User: What chemical problem does this site on competence protein J (ComJ) from Luteibacter pose?

Advisor: The site is mostly loops, mixing aromatic and aliphatic side chains with charges and exposed backbone. A binder must cover the greasy parts while satisfying nearby polar groups. The structures and outcomes discussed here all come from computation, with no measurement behind them.

User: The starting design is a 63-residue helical minibinder, and each variant is compared with the reference, the best design so far.

Target: MREIFSIDVSHRQLAVFSPDLENPFNVWTDEAFRVGYSWRPESCSFASDEDGAHQVDVIVDDAFPEPAQDAVRSIEVLLDISSIAELEVASISESRVLPLRAGRYRVRSEYIPAATVALPRFVLALAPLLKPAH

Starting binder: MLTEEQKIKTIKSLIDLVDALQKRGKSDIDIENPAGYYILKMTSDEEDKEFLREAVKEIIASN

Modelled complex:
């Protein structure tokens, strides 16, 4: 699956979680701010370098695609998708909900700054973790 | 340390953040958390951070 859409990023952050999660936005510690993301198993928030329209590219496959050459940050986390089988991609001002099978995923978030004719971008690669180590 | 002008500008932006999340039905904690990121973006000064965190709570209570 590949979905490409635009989301208006306000207050420099974008989050991913299942829509049924209570209080999905994470606490930001000094360490989370330094590394550019705040994470827990059910929800991850990622920093952007600017406000405004961003392109978001969501790619779900058994393996990650080739890394983007122009990404200035690449963050990998594990994310749990609840039994409602939906992924929400949210800024402060708006969100988009996509179908995504329940389970644990490897997630790679890449941030690509704006270019002369291109919006800044998040590339969110999700690969199912088919068999946990135990 | 933020100047007085910078504090006023930051508070105006935090008011917009609180309004946007309250309109979406978010809880107080679910507003304070993303506000915390924005505060860290604006200043590294511990007194500024405490002032702005308290301002967020006051904005939430007054809306």
């Amino acid at each position: 699956m590949r979905e490409i859409f635009s989301i208006d990023v306000s207050h420099r952050q974008l989050a991913v979680f299942s829509p049924d999660l209570e209080n999905p936005f994470n606490v930001w510690t000094d360490e989370a701010f330094r590394v550019g993301y705040s994470w827990r198993p059910e929800s991850c928030s990622f920093a952007s370098d600017e406000d405004g329209a961003h392109q978001v590219d969501v790619i779900v496959d058994d393996a990650f695609p080739e890394p983007a050459q122009d990404a200035v940050r690449s963050i990998e986390v594990l994310l749990d998708i609840s039994s409602i089988a939906e992924l929400e991609v949210a800024s402060i001002s708006e969100s988009r909900v996509l179908p995504l099978r329940a389970g644990r995923y490897r997630v790679r978030s890449e941030y690509i700054p704006a270019a002369t004719v291109a919006l800044p971008r998040f590339v969110l690669a999700l690969a199912p973790l088919l068999k946990p180590a135990h | 340390m933020l100047t007085e002008e910078q504090k006023i500008k930051t508070i105006k932006s935090l008011i917009d953040l609180v309004d946007a999340l309250q309109k979406r039905g978010k809880s107080d904690i679910d507003i304070e958390n993303p506000a915390g990121y924005y505060i860290l973006k604006m200043t590294s000064d511990e007194e500024d951070k405490e002032f702005l965190r308290e301002a967020v709570k006051e904005i939430i209570a007054s809306n």

What does L17E/D30E do?

Advisor: Binder Leu17 rests against target His11, while binder Asp30 contacts target Asn23 and Phe25, hydrogen-bonding to the latter's backbone. The pair is predicted to be very harmful, leaving no reliable binding mode. Charging a hydrophobic contact or lengthening the hydrogen-bonding side chain could each be responsible.

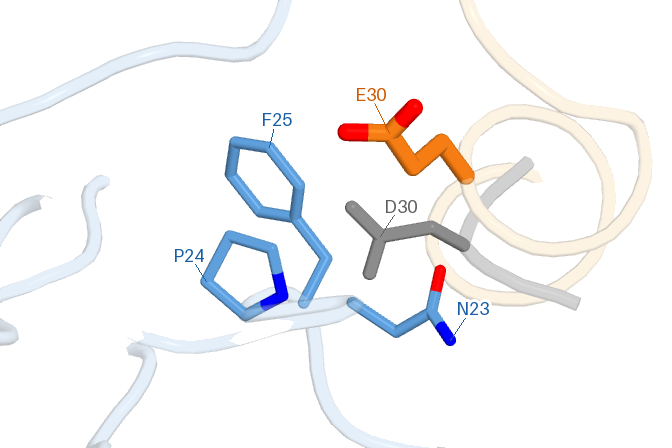
D30E near target Asn23, Pro24 and Phe25, with the old side chain gray, the new one orange and target residues blue. Only one of the repeated predictions is pictured each time, with dashes for its possible hydrogen bonds; only those that persist from model to model count as bonds in the text.

User: And K49P?

Advisor: Lys49, in the binder's third helix, forms a salt bridge with target Asp30. The calculation strongly disfavors this swap and cannot place the binder confidently. Proline removes the charge and may also distort the helix.

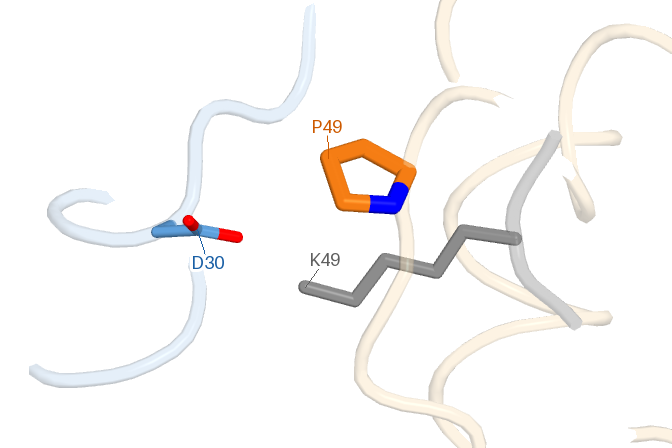
K49P overlaid on the earlier pose, near target Asp30.

User: What about L40W?

Advisor: Leu40, in the binder's second helix, lies against target Trp28 and Phe33. Tryptophan is expected to hurt badly. No dependable pose emerges, perhaps because its rigid rings are too bulky here.

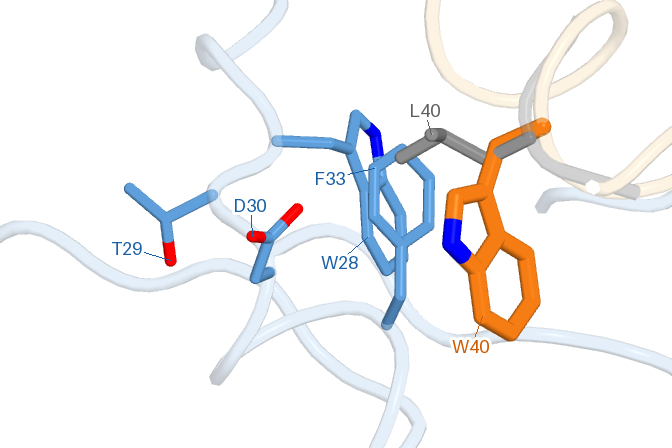
L40W beside target Trp28 and Phe33.

User: Y37A/L40A?

Advisor: Binder Tyr37 spans target Arg12, Gln13, Trp28, Phe33 and Ala47, sharing the aromatics with binder Leu40. This variant is strongly disfavored, and its placement is uncertain. The alanines probably leave that patch uncovered.

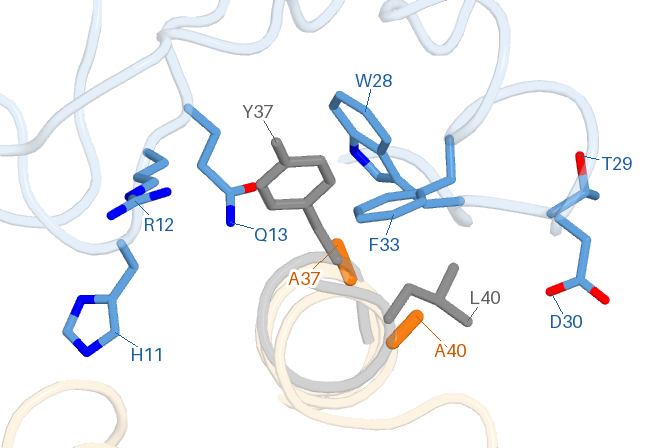
Y37A/L40A facing target Arg12, Gln13, Trp28 and Phe33.

User: How does R24E/S27G fare?

Advisor: Arg24, in the binder's first helix, pairs with target Glu88 and hydrogen-bonds to the backbone of target Ser91 and Ile92. Binder Ser27 hydrogen-bonds to target Asn23. The swaps are predicted to be very harmful, with no trustworthy pose. Glutamate would face a like charge, and glycine lacks serine's hydroxyl.

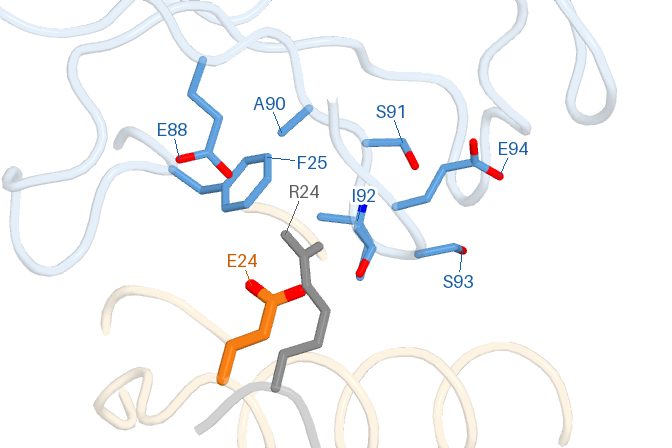
R24E near target Glu88, Ser91 and Ile92.

User: P34A/L40M?

Advisor: Binder Pro34 touches target Phe25 and Ile92 and makes a backbone hydrogen bond to target Gln13; binder Leu40 meets target Trp28 and Phe33. The calculation favors this variant, which becomes the reference. Ala34 keeps only the hydrogen bond, while Met40 additionally reaches target Asp30. Binder Arg24 gains a hydrogen bond to target Ser95, and binder Lys26 now meets target Phe25. Flexible methionine may fit better, or alanine may relax the helix; their effects cannot be separated.

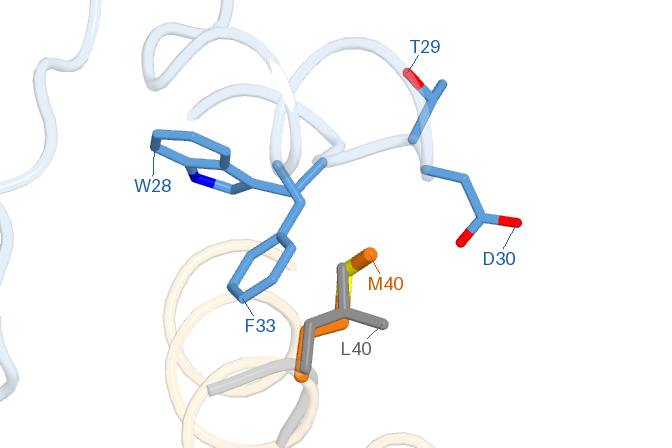
L40M beside target Trp28, Asp30 and Phe33.

User: What happens with K26I/N33T?

Advisor: Lys26, in a binder loop, leans on target Phe25. Binder Asn33 hydrogen-bonds to that residue's backbone and also touches target Asn26 and Val27. These swaps are expected to hurt greatly, and the pose becomes unreliable. Threonine may be too short to preserve the bond, though isoleucine could contribute.

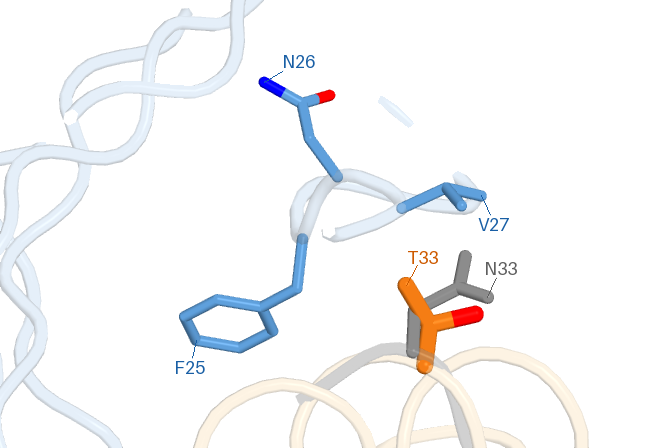
N33T near target Phe25, Asn26 and Val27.

User: Y37H/M40K?

Advisor: Binder Tyr37 and Met40 jointly cover target Trp28 and Phe33. The calculation strongly disfavors replacing them this way and finds no convincing arrangement. A smaller, more polar ring and a charged chain probably suit these aromatics poorly.

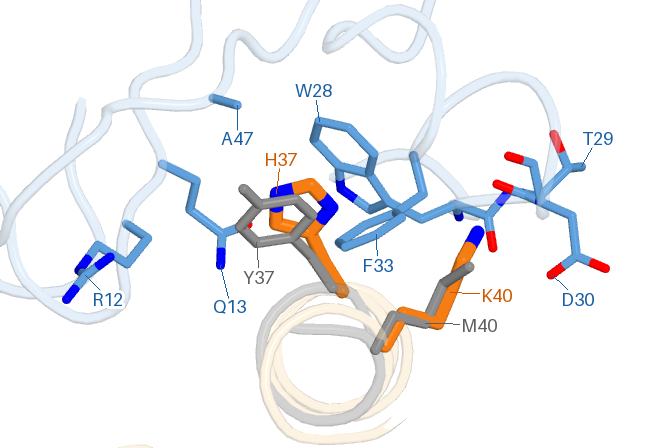
Y37H/M40K overlaid on the earlier pose, near target Trp28 and Phe33.

User: And A20L/K26S?

Advisor: Binder Ala20 grazes target Ile92, and binder Lys26 contacts target Phe25. The variant is predicted to be very harmful. Leu20 does settle against Ile92, but Ser26 has no lasting contact, and hydrogen bonds from binder Ser13 to target His11 and binder Arg24 to target Ser95 disappear. The added packing apparently cannot offset these losses.

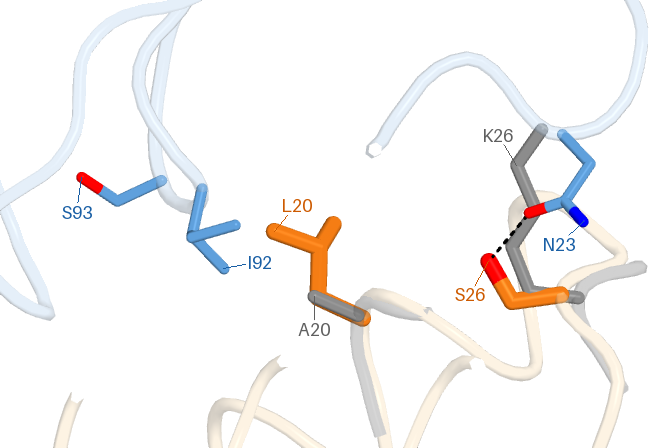
A20L/K26S near target Asn23, Ile92 and Ser93, with the old binder overlaid on the new pose.

User: What of L17I/K26T?

Advisor: Binder Leu17 now touches target His11 and Ile92, while binder Lys26 meets target Phe25. The pair is strongly disfavored, with no well-defined pose. Both replacements branch close to the backbone, which may spoil the fit.

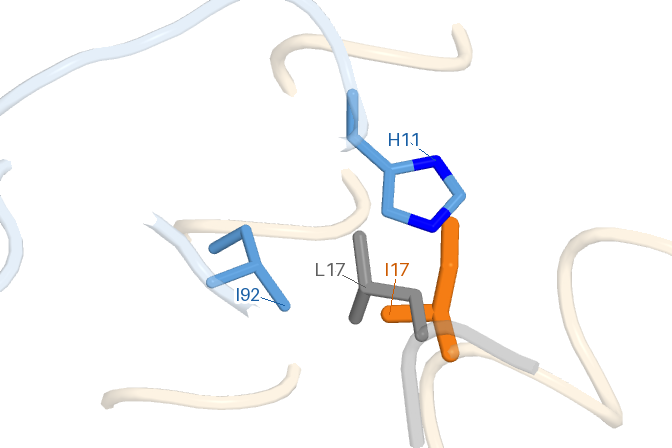
L17I beside target His11 and Ile92.

User: K26Y?

Advisor: Binder Lys26 contacts just target Phe25. Tyrosine is expected to help and is carried forward. It covers both target Pro24 and Phe25, plausibly because a flat ring nestles well against other rings. Binder Arg24 gains contact with target Ser93 and binder Ala34 with Phe25, while binder Asp30 loses touch with Pro24.

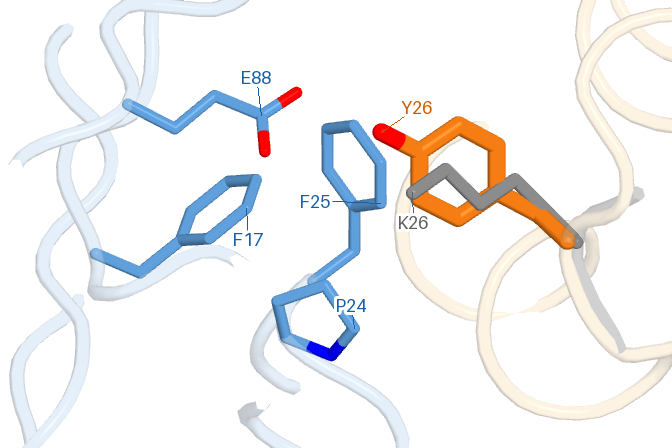
K26Y near target Pro24 and Phe25.

User: How about D16N/M40N?

Advisor: Binder Asp16 only brushes target His11; binder Met40 lies against target Trp28, Asp30 and Phe33. This variant is predicted to be harmful. Asn16 stays marginal, while Asn40 keeps Phe33 and hydrogen-bonds to the Trp28 backbone. Binder Leu17 loses target Ile92, and binder Tyr37 loses target Gln13. The new bond probably does not repay the lost packing.

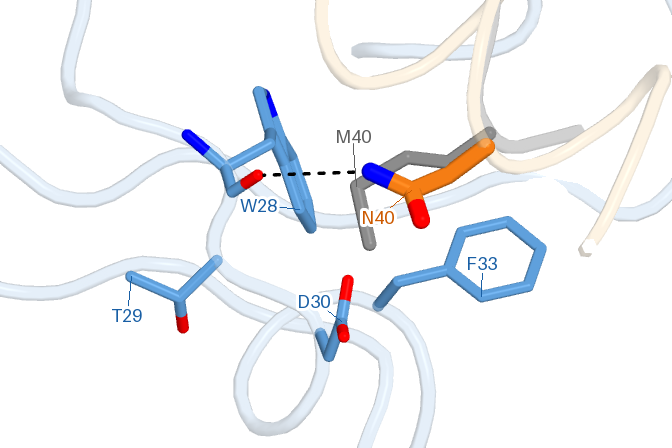
M40N beside target Trp28, Asp30 and Phe33.

User: D30W/A34V?

Advisor: Binder Asp30 and Ala34 both touch target Phe25, hydrogen-bonding to its backbone and to target Gln13, respectively. The swaps are expected to hurt severely, leaving the binder's position unresolved. Both add bulk, and tryptophan cannot accept a hydrogen bond as aspartate does.

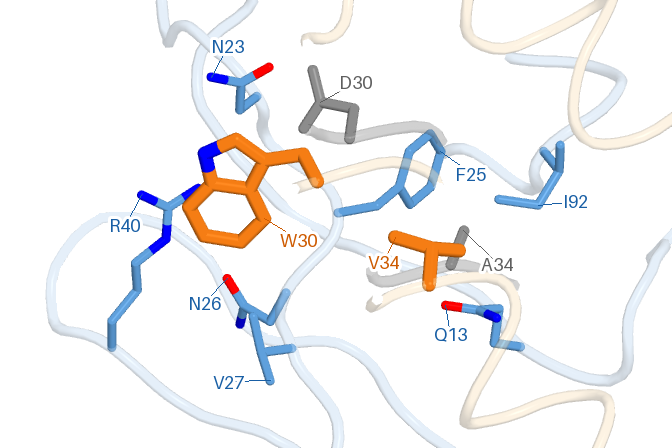
D30W/A34V near target Gln13, Asn23 and Phe25.

User: What does D30Y do?

Advisor: Binder Asp30 sits against target Asn23 and Phe25, bonded to the latter's backbone. Tyrosine is strongly disfavored by the calculation. It retains the packing but loses the hydrogen bond, and binder Arg24 no longer rests against target Ser93 and Glu94. That suggests this position needs a short hydrogen-bond acceptor.

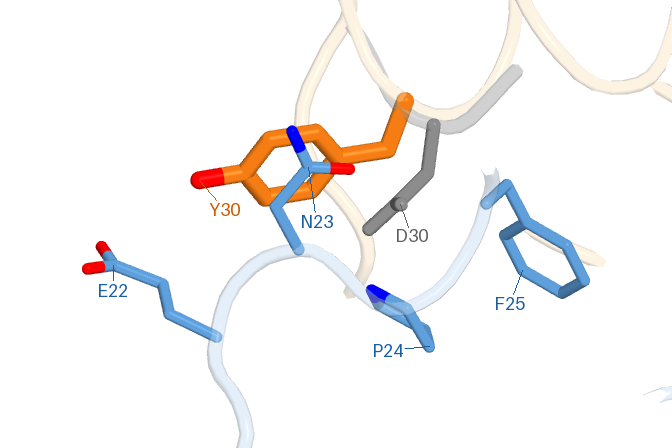
D30Y near target Asn23, Pro24 and Phe25.

User: R24I/I29H?

Advisor: Binder Arg24 engages target Glu88 and the stretch from Ser91 to Ser95, whereas binder Ile29 skims target Asn23. The pair is predicted to be very harmful, and no credible pose remains. The likelier cause is isoleucine, whose side chain offers neither charge nor hydrogen bonds.

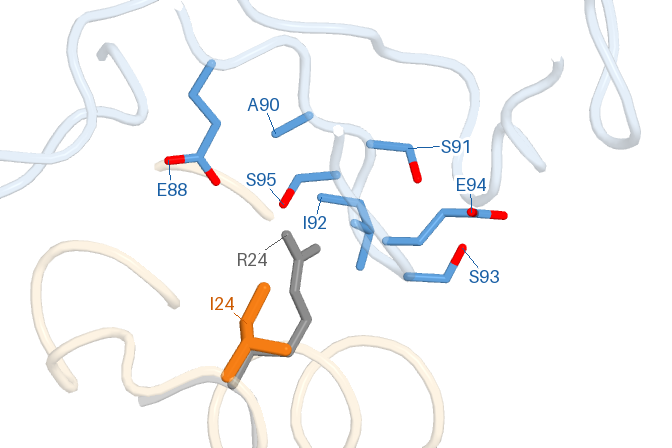
R24I overlaid on the earlier pose, near target Glu88 and Ser91 through Ser95.

User: And A55K?

Advisor: Ala55, in the binder's third helix, makes no persistent target contact. The swap is predicted to be harmless, with no gain, so the reference stands. Lysine also stays clear of the target, which probably explains the tolerance, although binder Leu17 loses target Ile92.

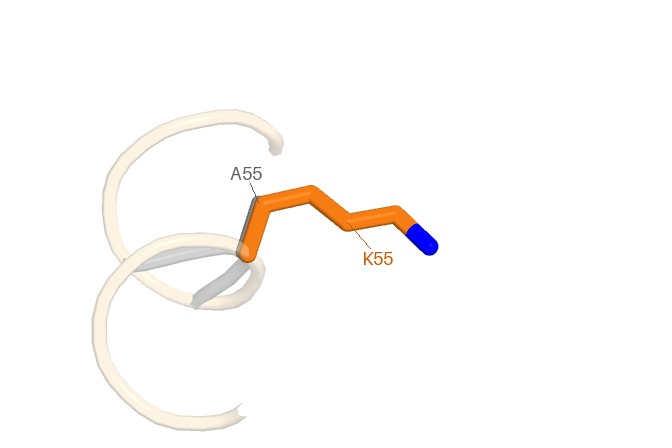
A55K, with no target residue close enough to draw.

User: L17K?

Advisor: Binder Leu17 lies against target His11 and Ile92. The calculation strongly disfavors lysine and yields no reliable pose. Partly burying a charge in place of leucine is probably costly.

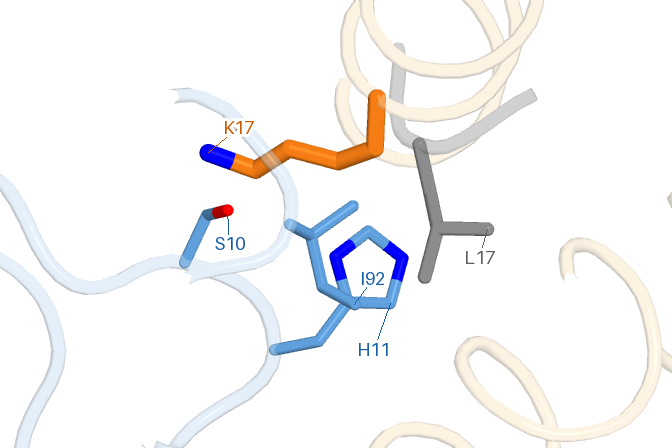
L17K near target His11 and Ile92.

User: What about S13N?

Advisor: Binder Ser13 hydrogen-bonds to target His11 through both backbone and side chain. Asparagine is predicted to be harmless but no better, so it is not adopted. Only the backbone bond persists, suggesting that the hydroxyl is dispensable.

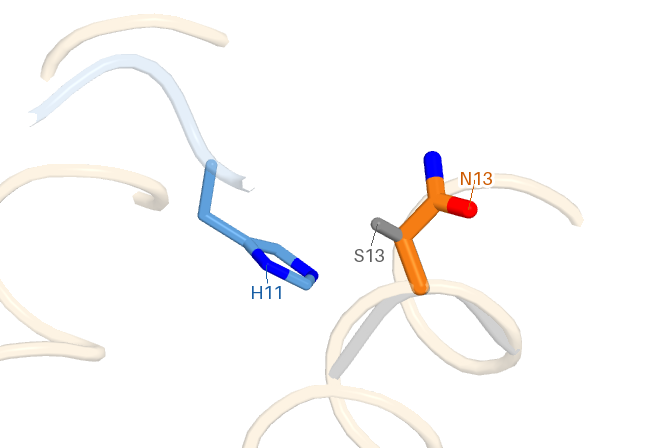
S13N beside target His11.

User: I15K/K41V?

Advisor: Binder Ile15 has no regular target contact. Binder Lys41 touches target Phe33 but sits near the like charge of target Arg12. The pair is expected to help and becomes the reference. Lys15 stays off the interface, while Val41 gives up Phe33 and rests against Arg12. Relieving repulsion is a plausible reason, though neither swap is tested alone.

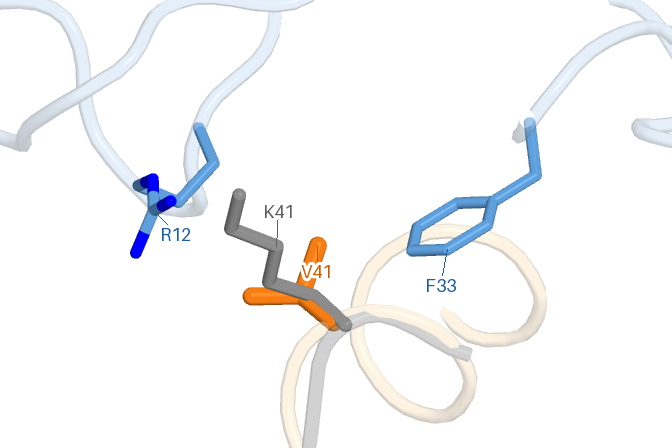
K41V near target Arg12 and Phe33.

User: Which design comes out best, and what does this target want?

Advisor: The best carries I15K/K26Y/P34A/L40M/K41V. The calculation favors it strongly over the start and models its interface confidently.

Final binder: MLTEEQKIKTIKSLKDLVDALQKRGYSDIDIENAAGYYIMVMTSDEEDKEFLREAVKEIIASN

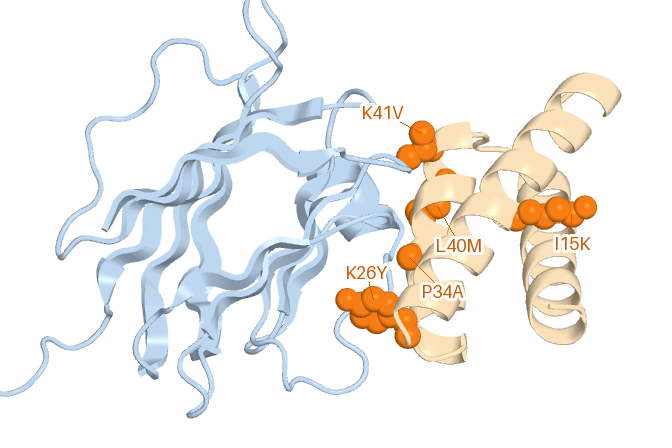
The final complex, with the target pale blue, the binder pale orange and changed side chains as orange spheres.

The predictions favor hydrophobic cover held in place by polar anchors. For cover, they favor binder Tyr37 and flexible Met40 over target Trp28 and Phe33, binder Leu17 against target His11 and Ile92, and an aromatic ring at binder position 26 against target Pro24 and Phe25. For anchors, they favor binder Arg24 at target Glu88 and the neighboring loop, and binder Asp30 and Asn33 at the backbone of target Phe25. Small Ala34 and uncharged Val41 also appear to suit the binder. The evidence for binder positions 24, 33, 34, 37 and 41 comes only from combined swaps.

The predictions argue against charge at binder position 17, tryptophan or polar side chains at 40, bulky rings at 30, proline at 49 and, more tentatively, positive charge beside target Arg12.